# Minibinder variants against an HxlR-type helix-turn-helix protein

The target was an HTH hxlR-type domain-containing protein from Bacteroidota.

Target sequence: MGKSNFKSEPGIERQLALQDALDILRGKWKILILRSLYLYGTMRFKDLLEASKNITPKVLSNELQQLELNLLITRTVNNTKPITVSYELTNHAIETLPVIKALIEFGLKHRKKIKDN

Starting binder: GEEERERILREKVREMERGIRRVRELAKKYGLEKEFEKADKENKKAFLMVKRSHSKLTDKNLRILGFEMKDYVEDVKEIIEDAKEEKEKRERRR

Here is the predicted structure of the unmutated complex.
């Protein structure tokens, strides 16, 4: 029977989407970097290094590259003297803000649960 | 245009202000004024920081500010609702 089945398996597309979100946001630093840019606006590399306590410059550079590749931040080389490089959220990154809020809310509930035991 | 973005911002600000007033009234009704003032003070700091950091009125910044204004109201509201629930639980145990 060669009929098309327009009902794809109900979990497969959603599971792949979850994996994508995890791959994009997973790790110690990506969400913290996004939150810093949300709170402080456009930031230079050294500003992000200071805001991300204990991150190394190599790790920060790698995290920023991944965020840029996934269209979550824009890297801008400014026509200043000397030349400066800045980072800011894209419009696409605005879609991550509810996710970050949900993580914070769960973390708060979890902390309360542990404290009350 | 800029005029349209200004209109949208004004409406979002009015909506935020109405929301905070409702939470203040809820807090007053349940004797939670101190909890409200603390929650409002802390969450208003974050709102003002985001507003200051995204002051140019672009479409992107309007979206960011819109999210923060809703977040501020929701966070204060959640704190007050949690305090109300805890107060009610304590009163039932007595």
């Amino acid at each position: 029977m060669g009929k098309s089945n327009f009902k794809s398996e109900p979990g497969i597309e959603r599971q792949l989407a979850l994996q994508d979100a995890l791959d994009i946001l997973r790790g110690k630093w990506k969400i913290l970097i996004l939150r810093s840019l949300y709170l402080y606006g456009t930031m230079r590399f050294k500003d992000l290094l200071e805001a991300s306590k204990n991150i190394t410059p190599k790790v920060l550079s790698n995290e920023l590259q991944q965020l840029e590749l996934n269209l979550l931040i824009t890297r801008t080389v400014n026509n200043t003297k000397p030349i400066t490089v800045s980072y800011e959220l894209t419009n696409h990154a605005i879609e991550t803000l509810p996710v970050i809020k949900a993580l914070i809310e769960f973390g708060l509930k979890h902390r309360k649960k542990i404290k009350d035991n | 245009g800029e005029e349209e973005r200004e209109r949208i911002l004004r409406e979002k600000v009015r909506e935020m202000e109405r929301g905070i007033r409702r939470v203040r009234e809820l807090a007053k009704k349940y004797g939670l004024e101190k909890e409200f003032e603390k929650a409002d003070k802390e969450n208003k700091k974050a709102f003002l920081m985001v507003k200051r950091s995204h002051s140019k009125l672009t479409d992107k910044n309007l979206r960011i500010l819109g999210f923060e204004m809703k977040d501020y109201v929701e966070d204060v509201k959640e704190i007050i609702e949690d305090a109300k629930e805890e107060k009610e639980k304590r009163e039932r145990r007595r």

All structures and outcomes here were computed, so better and worse refer to predictions, not measured affinities.

## Helix 3 and the loop before it

The first mutant, Asp71→Glu + Glu86→Leu, left predicted affinity about the same, and the starting design remained the running best. On binder helix 3, the longer Glu71 lay against target Lys101 and formed a salt bridge with it, as the aspartate had. Binder Glu86 had only grazed target Lys112, and the leucine found no steady partner.

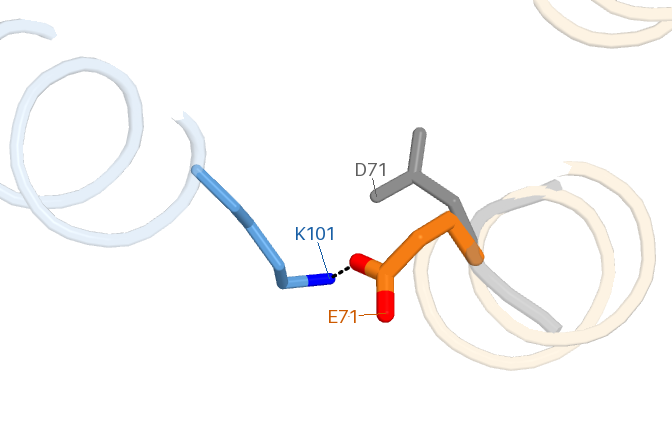
Asp71→Glu beside target Lys101, with the old side chain gray, the new one orange and the target blue. Only one of the repeated predictions is pictured each time, with dashes for its possible hydrogen bonds; the discussion ignores those that don't recur across predictions.

Ser53→Arg + His54→Lys was predicted to bind far worse. At the end of binder helix 2, Ser53 had hydrogen-bonded to the backbone of target Leu39 and touched Tyr40, while the binder's loop residue His54 had rested on target Tyr38 and Gly41. The mutant could not be placed reliably. Long cationic side chains may fit poorly so near the target backbone, though neither edit was tested alone.

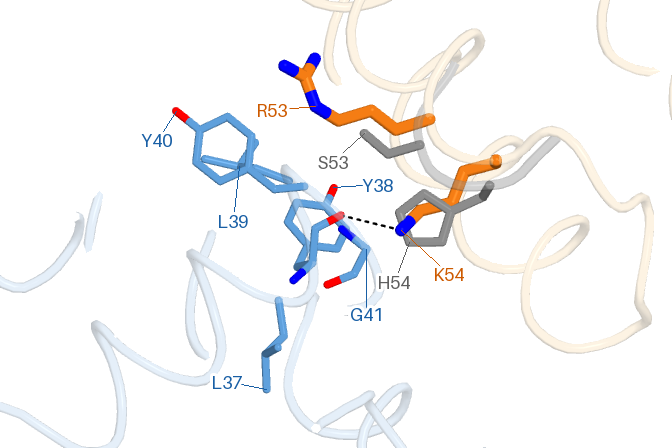
Ser53→Arg + His54→Lys with target residues Leu37 to Gly41.

With His54→Val, predicted affinity fell. Valine made no lasting contact where histidine had met target Tyr38 and Gly41, and binder Ser53 lost its hydrogen bond to target Leu39. The short, branched side chain probably lacked the ring's reach.

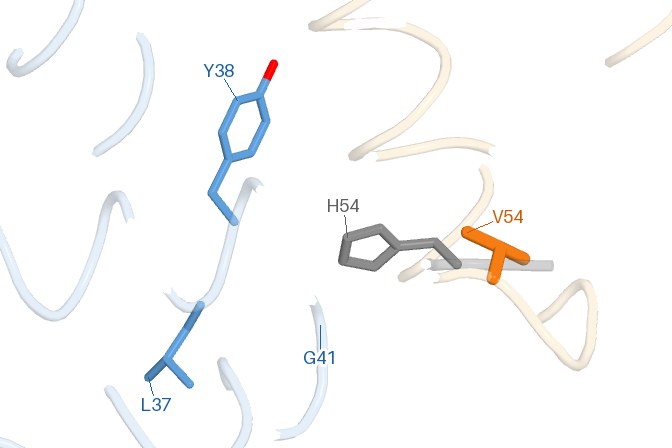
His54→Val near target Leu37, Tyr38 and Gly41.

Phe67→Leu + Glu68→Ile scored about level with the running best and was not kept. Binder Phe67 had spanned target Tyr38, Leu97, Pro98 and Lys101, whereas leucine reached only Leu97. Binder Ile68 touched target Tyr38 without the glutamate's hydrogen bond, and binder Asp71 lost its salt bridge. The contacts did not explain why these losses were tolerated.

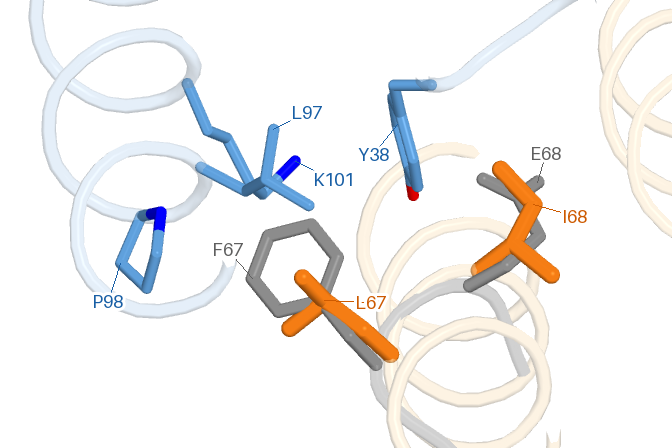
Phe67→Leu + Glu68→Ile with target Tyr38, Leu97, Pro98 and Lys101.

Ile64→Met + Phe67→Ile was predicted to bind far more weakly. Binder Ile64 had sat against target Tyr38 and Ile94, forming a hydrophobic patch with binder Phe67. Reshaping both residues may have spoiled that fit, but there was no trustworthy pose to inspect.

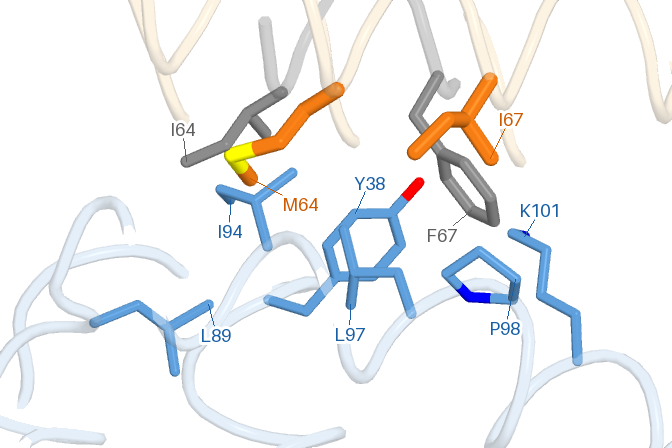
Ile64→Met + Phe67→Ile among target Tyr38, Ile94, Leu97 and their neighbors.

Val50→Leu + Lys60→Arg decreased predicted affinity sharply. Binder Val50 had contacted target Tyr38 and Leu39. Binder Lys60 had paired with target Glu88, hydrogen-bonded to the Leu89 backbone and run alongside Thr90 and Asn91. Both edits preserved chemical character while adding bulk, which suggested limited room at one site or both, although the mutant's placement was uncertain.

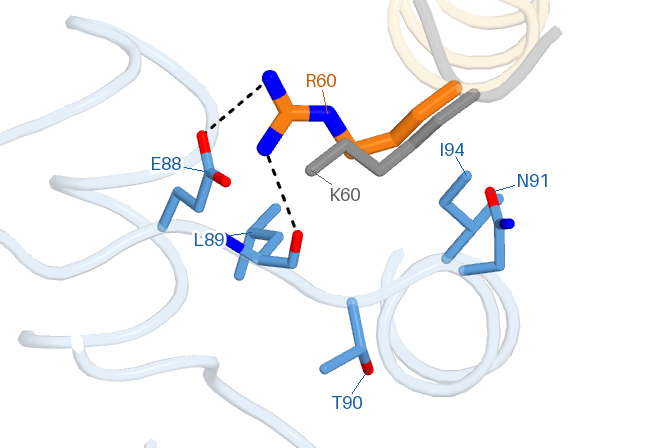
Lys60→Arg beside target Glu88 to Asn91 and Ile94.

Phe67→Tyr + Glu68→Ile made little difference to predicted binding and was set aside. The tyrosine retained target Leu97 and Pro98 but gave up Tyr38 and Lys101. Binder Ile68 again touched target Tyr38 without a hydrogen bond, hinting that this bond was dispensable.

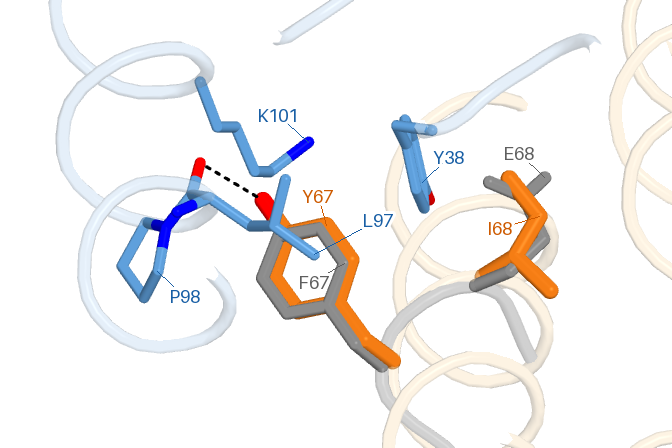
Phe67→Tyr + Glu68→Ile with target Tyr38, Leu97, Pro98 and Lys101.

After Glu74→Ser, predicted affinity was essentially unchanged, and the running best stood. The glutamate's salt bridge to target Lys101 gave way to a glancing contact. Binder Asp71 and Asp75 also paired with that lysine, so Glu74 was probably redundant.

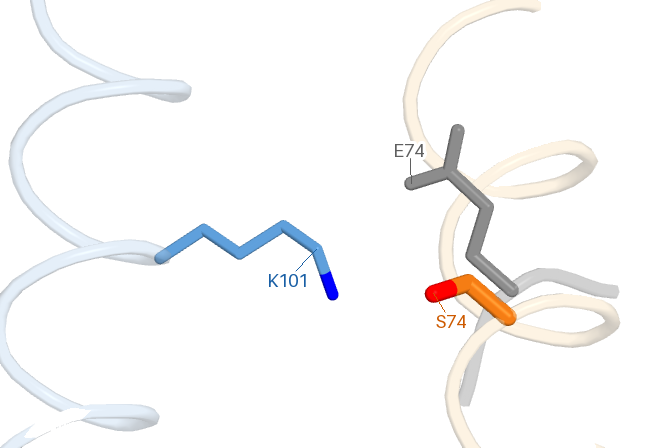
Glu74→Ser beside target Lys101.

## Helix 2 against target Leu39 and Tyr40

Met49→Trp was inferior by the score. Methionine had lain across target Leu39 and Tyr40. Tryptophan kept the Tyr40 contact but exchanged packing against Leu39 for a hydrogen bond to its backbone, and binder His54 gained a bond to the backbone of target Tyr38. The flexible methionine may have fitted this surface better than a bulky indole, despite the added bonds.

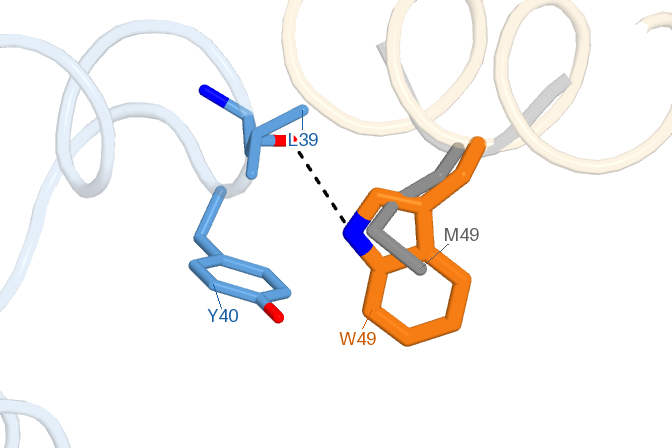
Met49→Trp against target Leu39 and Tyr40.

Ser53→Ala + Asp75→Asn was predicted to bind better and became the running best. Alanine stayed against target Tyr40 without serine's bond to Leu39. Binder His54 traded its packing for a hydrogen bond to the backbone of target Tyr38. On helix 3, Asn75 replaced the salt bridge to target Lys101 with a hydrogen bond and removed a negative charge near target Glu105. Relief of that repulsion may have helped, but neither edit was isolated.

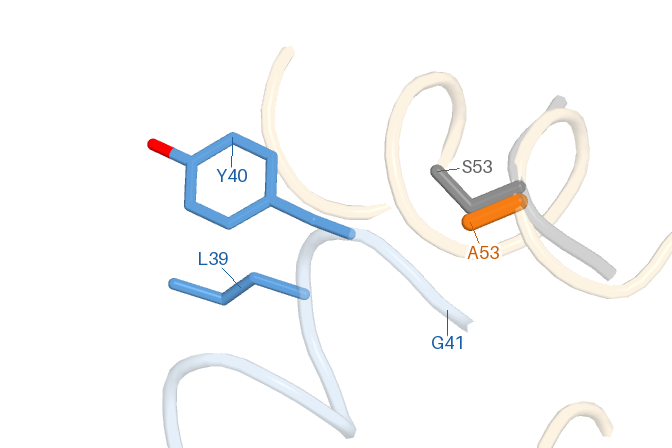
Ser53→Ala beside target Leu39, Tyr40 and Gly41.

## Helix 3 over target Tyr38

Phe67→Met lowered predicted affinity greatly relative to the new running best. Methionine kept target Leu97 and Pro98 and picked up Ile94, but lost Tyr38 and Lys101. Binder Lys60 also left target Thr90, and binder Arg63 lost a hydrogen bond to target Asn91. Leucine and tyrosine had shed the same Tyr38 and Lys101 contacts without a net penalty, albeit alongside Ile68 in an earlier binder, so those losses alone did not explain the drop.

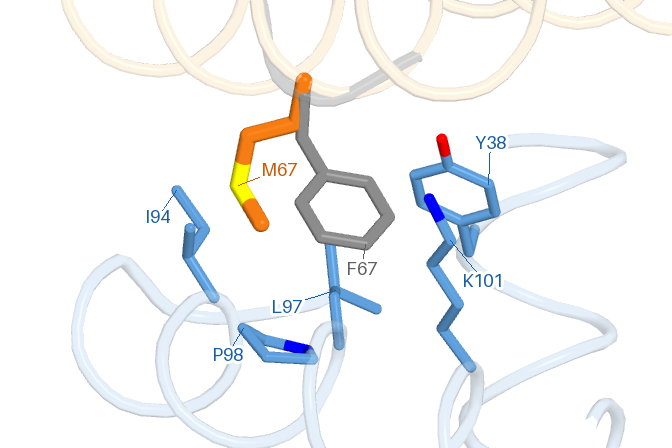
Phe67→Met among target Tyr38, Ile94, Leu97, Pro98 and Lys101.

Glu68→Ala was predicted to bind more tightly and was carried forward. Alanine still touched target Tyr38, although the hydrogen bond was gone. Stripping water from a carboxylate beside a hydrophobic patch can cost more than a hydrogen bond repays, which plausibly applied here. The earlier Glu68→Ile edits might likewise have offset losses at binder position 67.

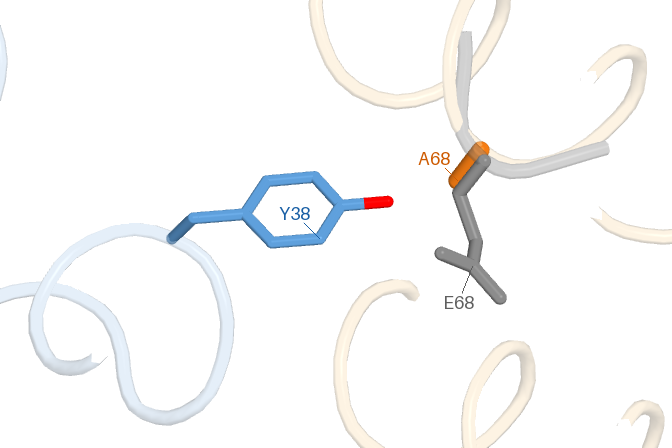
Glu68→Ala against target Tyr38.

## The charged edge and the loop

Glu74→Ser + Asn75→Asp produced no clear change in predicted affinity and was not retained. In this background binder Glu74 only brushed target Lys101, and serine was similarly peripheral. Binder Asp75 restored both the salt bridge to target Lys101 and the like charge near Glu105, effects that may have roughly cancelled.

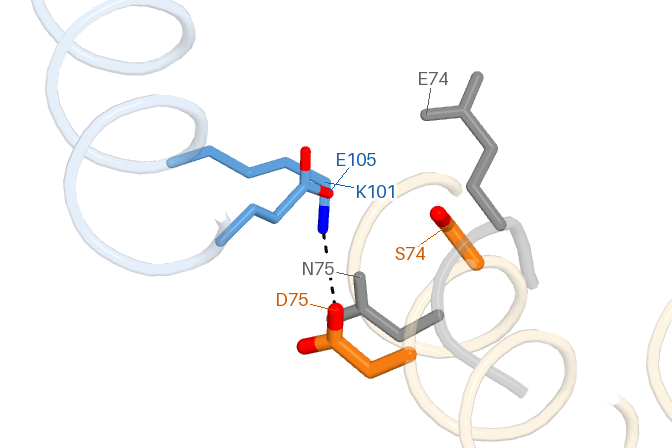
Glu74→Ser + Asn75→Asp near target Lys101 and Glu105.

With Ala46→Thr + Glu78→Arg, predicted affinity rose, and both edits joined the running best. On binder helix 2, Thr46 just reached target Leu39, where alanine had made no steady contact. On helix 3, Arg78 replaced an acid near target Glu105 but hardly touched that residue. Removing repulsion was a plausible reason for the gain, though the threonine could also have contributed.

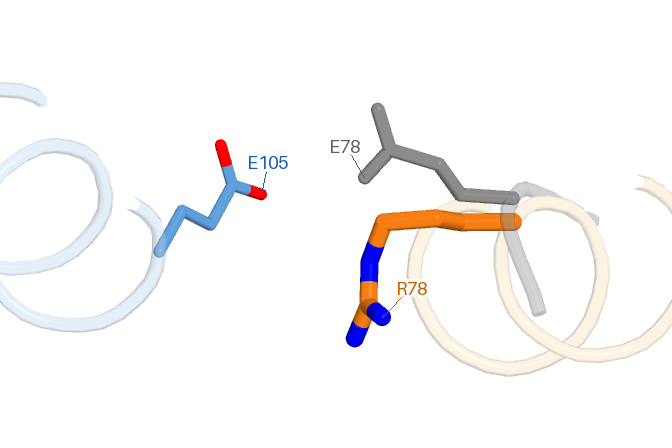
Glu78→Arg near target Glu105.

His54→Tyr + Glu74→Ile was predicted to bind worse. Tyrosine kept histidine's bond to the backbone of target Tyr38, added one to that of Leu37 and leaned on Tyr38 and Gly41. Binder position 74 stayed at the fringe of target Lys101. Elsewhere, binder Arg78 gained a salt bridge to target Glu105, while binder Arg63 lost its bond to the backbone of target Asn91. These mostly richer contacts did not account for the decline.

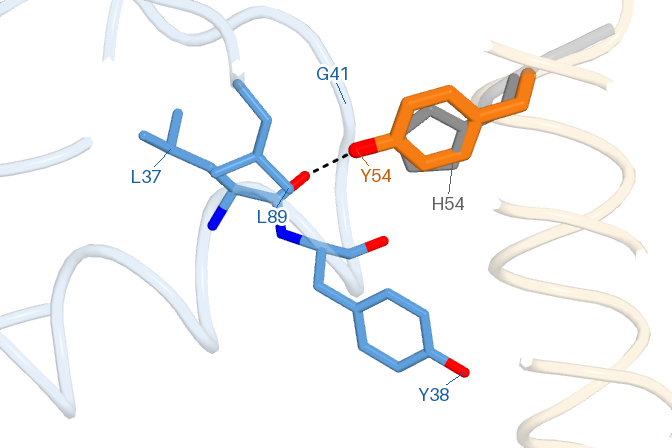
His54→Tyr with target Leu37, Tyr38, Gly41 and Leu89.

His54→Thr + Phe67→Val was far inferior by the score. It replaced both the histidine bonded to the backbone of target Tyr38 and the ring spanning target Tyr38, Leu97, Pro98 and Lys101. Short, β-branched residues probably could not cover the same ground, but no dependable pose emerged to confirm this.

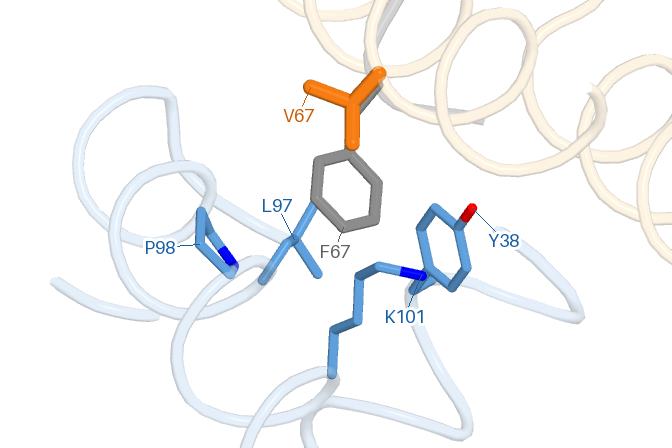
Phe67→Val, laid onto the earlier design's pose, with target Tyr38, Leu97, Pro98 and Lys101.

## The whole interface

The overall best carried Ala46→Thr + Ser53→Ala + Glu68→Ala + Asp75→Asn + Glu78→Arg. It was predicted to bind far better than the start, with a confidently modelled interface.

Final binder: GEEERERILREKVREMERGIRRVRELAKKYGLEKEFEKADKENKKTFLMVKRAHSKLTDKNLRILGFAMKDYVENVKRIIEDAKEEKEKRERRR

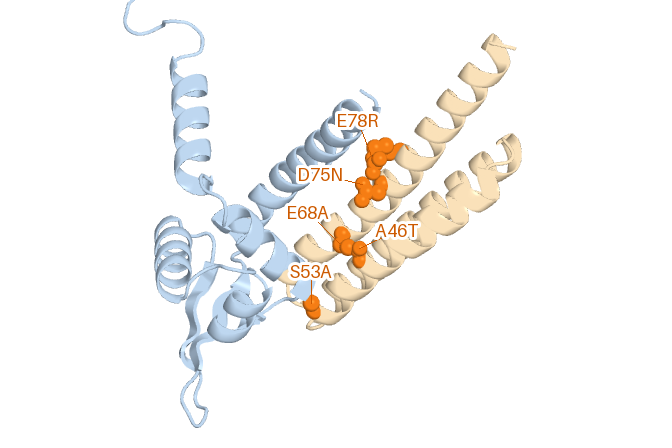
The final complex, with the target pale blue, the binder pale orange and side chains that differ from the start as orange spheres.

The predictions favored a nonpolar center, with binder Val50, Ile64, Phe67 and Ala68 around target Tyr38, and the phenylalanine extending to target Leu97 and Pro98. Beside it, the binder's flexible Met49 and small Ala53 covered target Tyr40, while its His54 bonded to the target backbone.

Around that center, the favored design used complementary polar groups. Binder Lys60 and Arg63 met target Glu88 and Glu95, and binder Asp71 and Asn75 held target Lys101. Binder position 74 appeared not to need its acid.

The predictions argued against glutamate at binder position 68, tryptophan at 49, valine at 54 and methionine at 67. Leucine or tyrosine at 67 was tolerated in combination with Ile68. On the less certain evidence of paired edits, they also disfavored β-branched residues at 67, long cations at 53 and 54, extra bulk at 50 and 60, and acids facing target Glu105.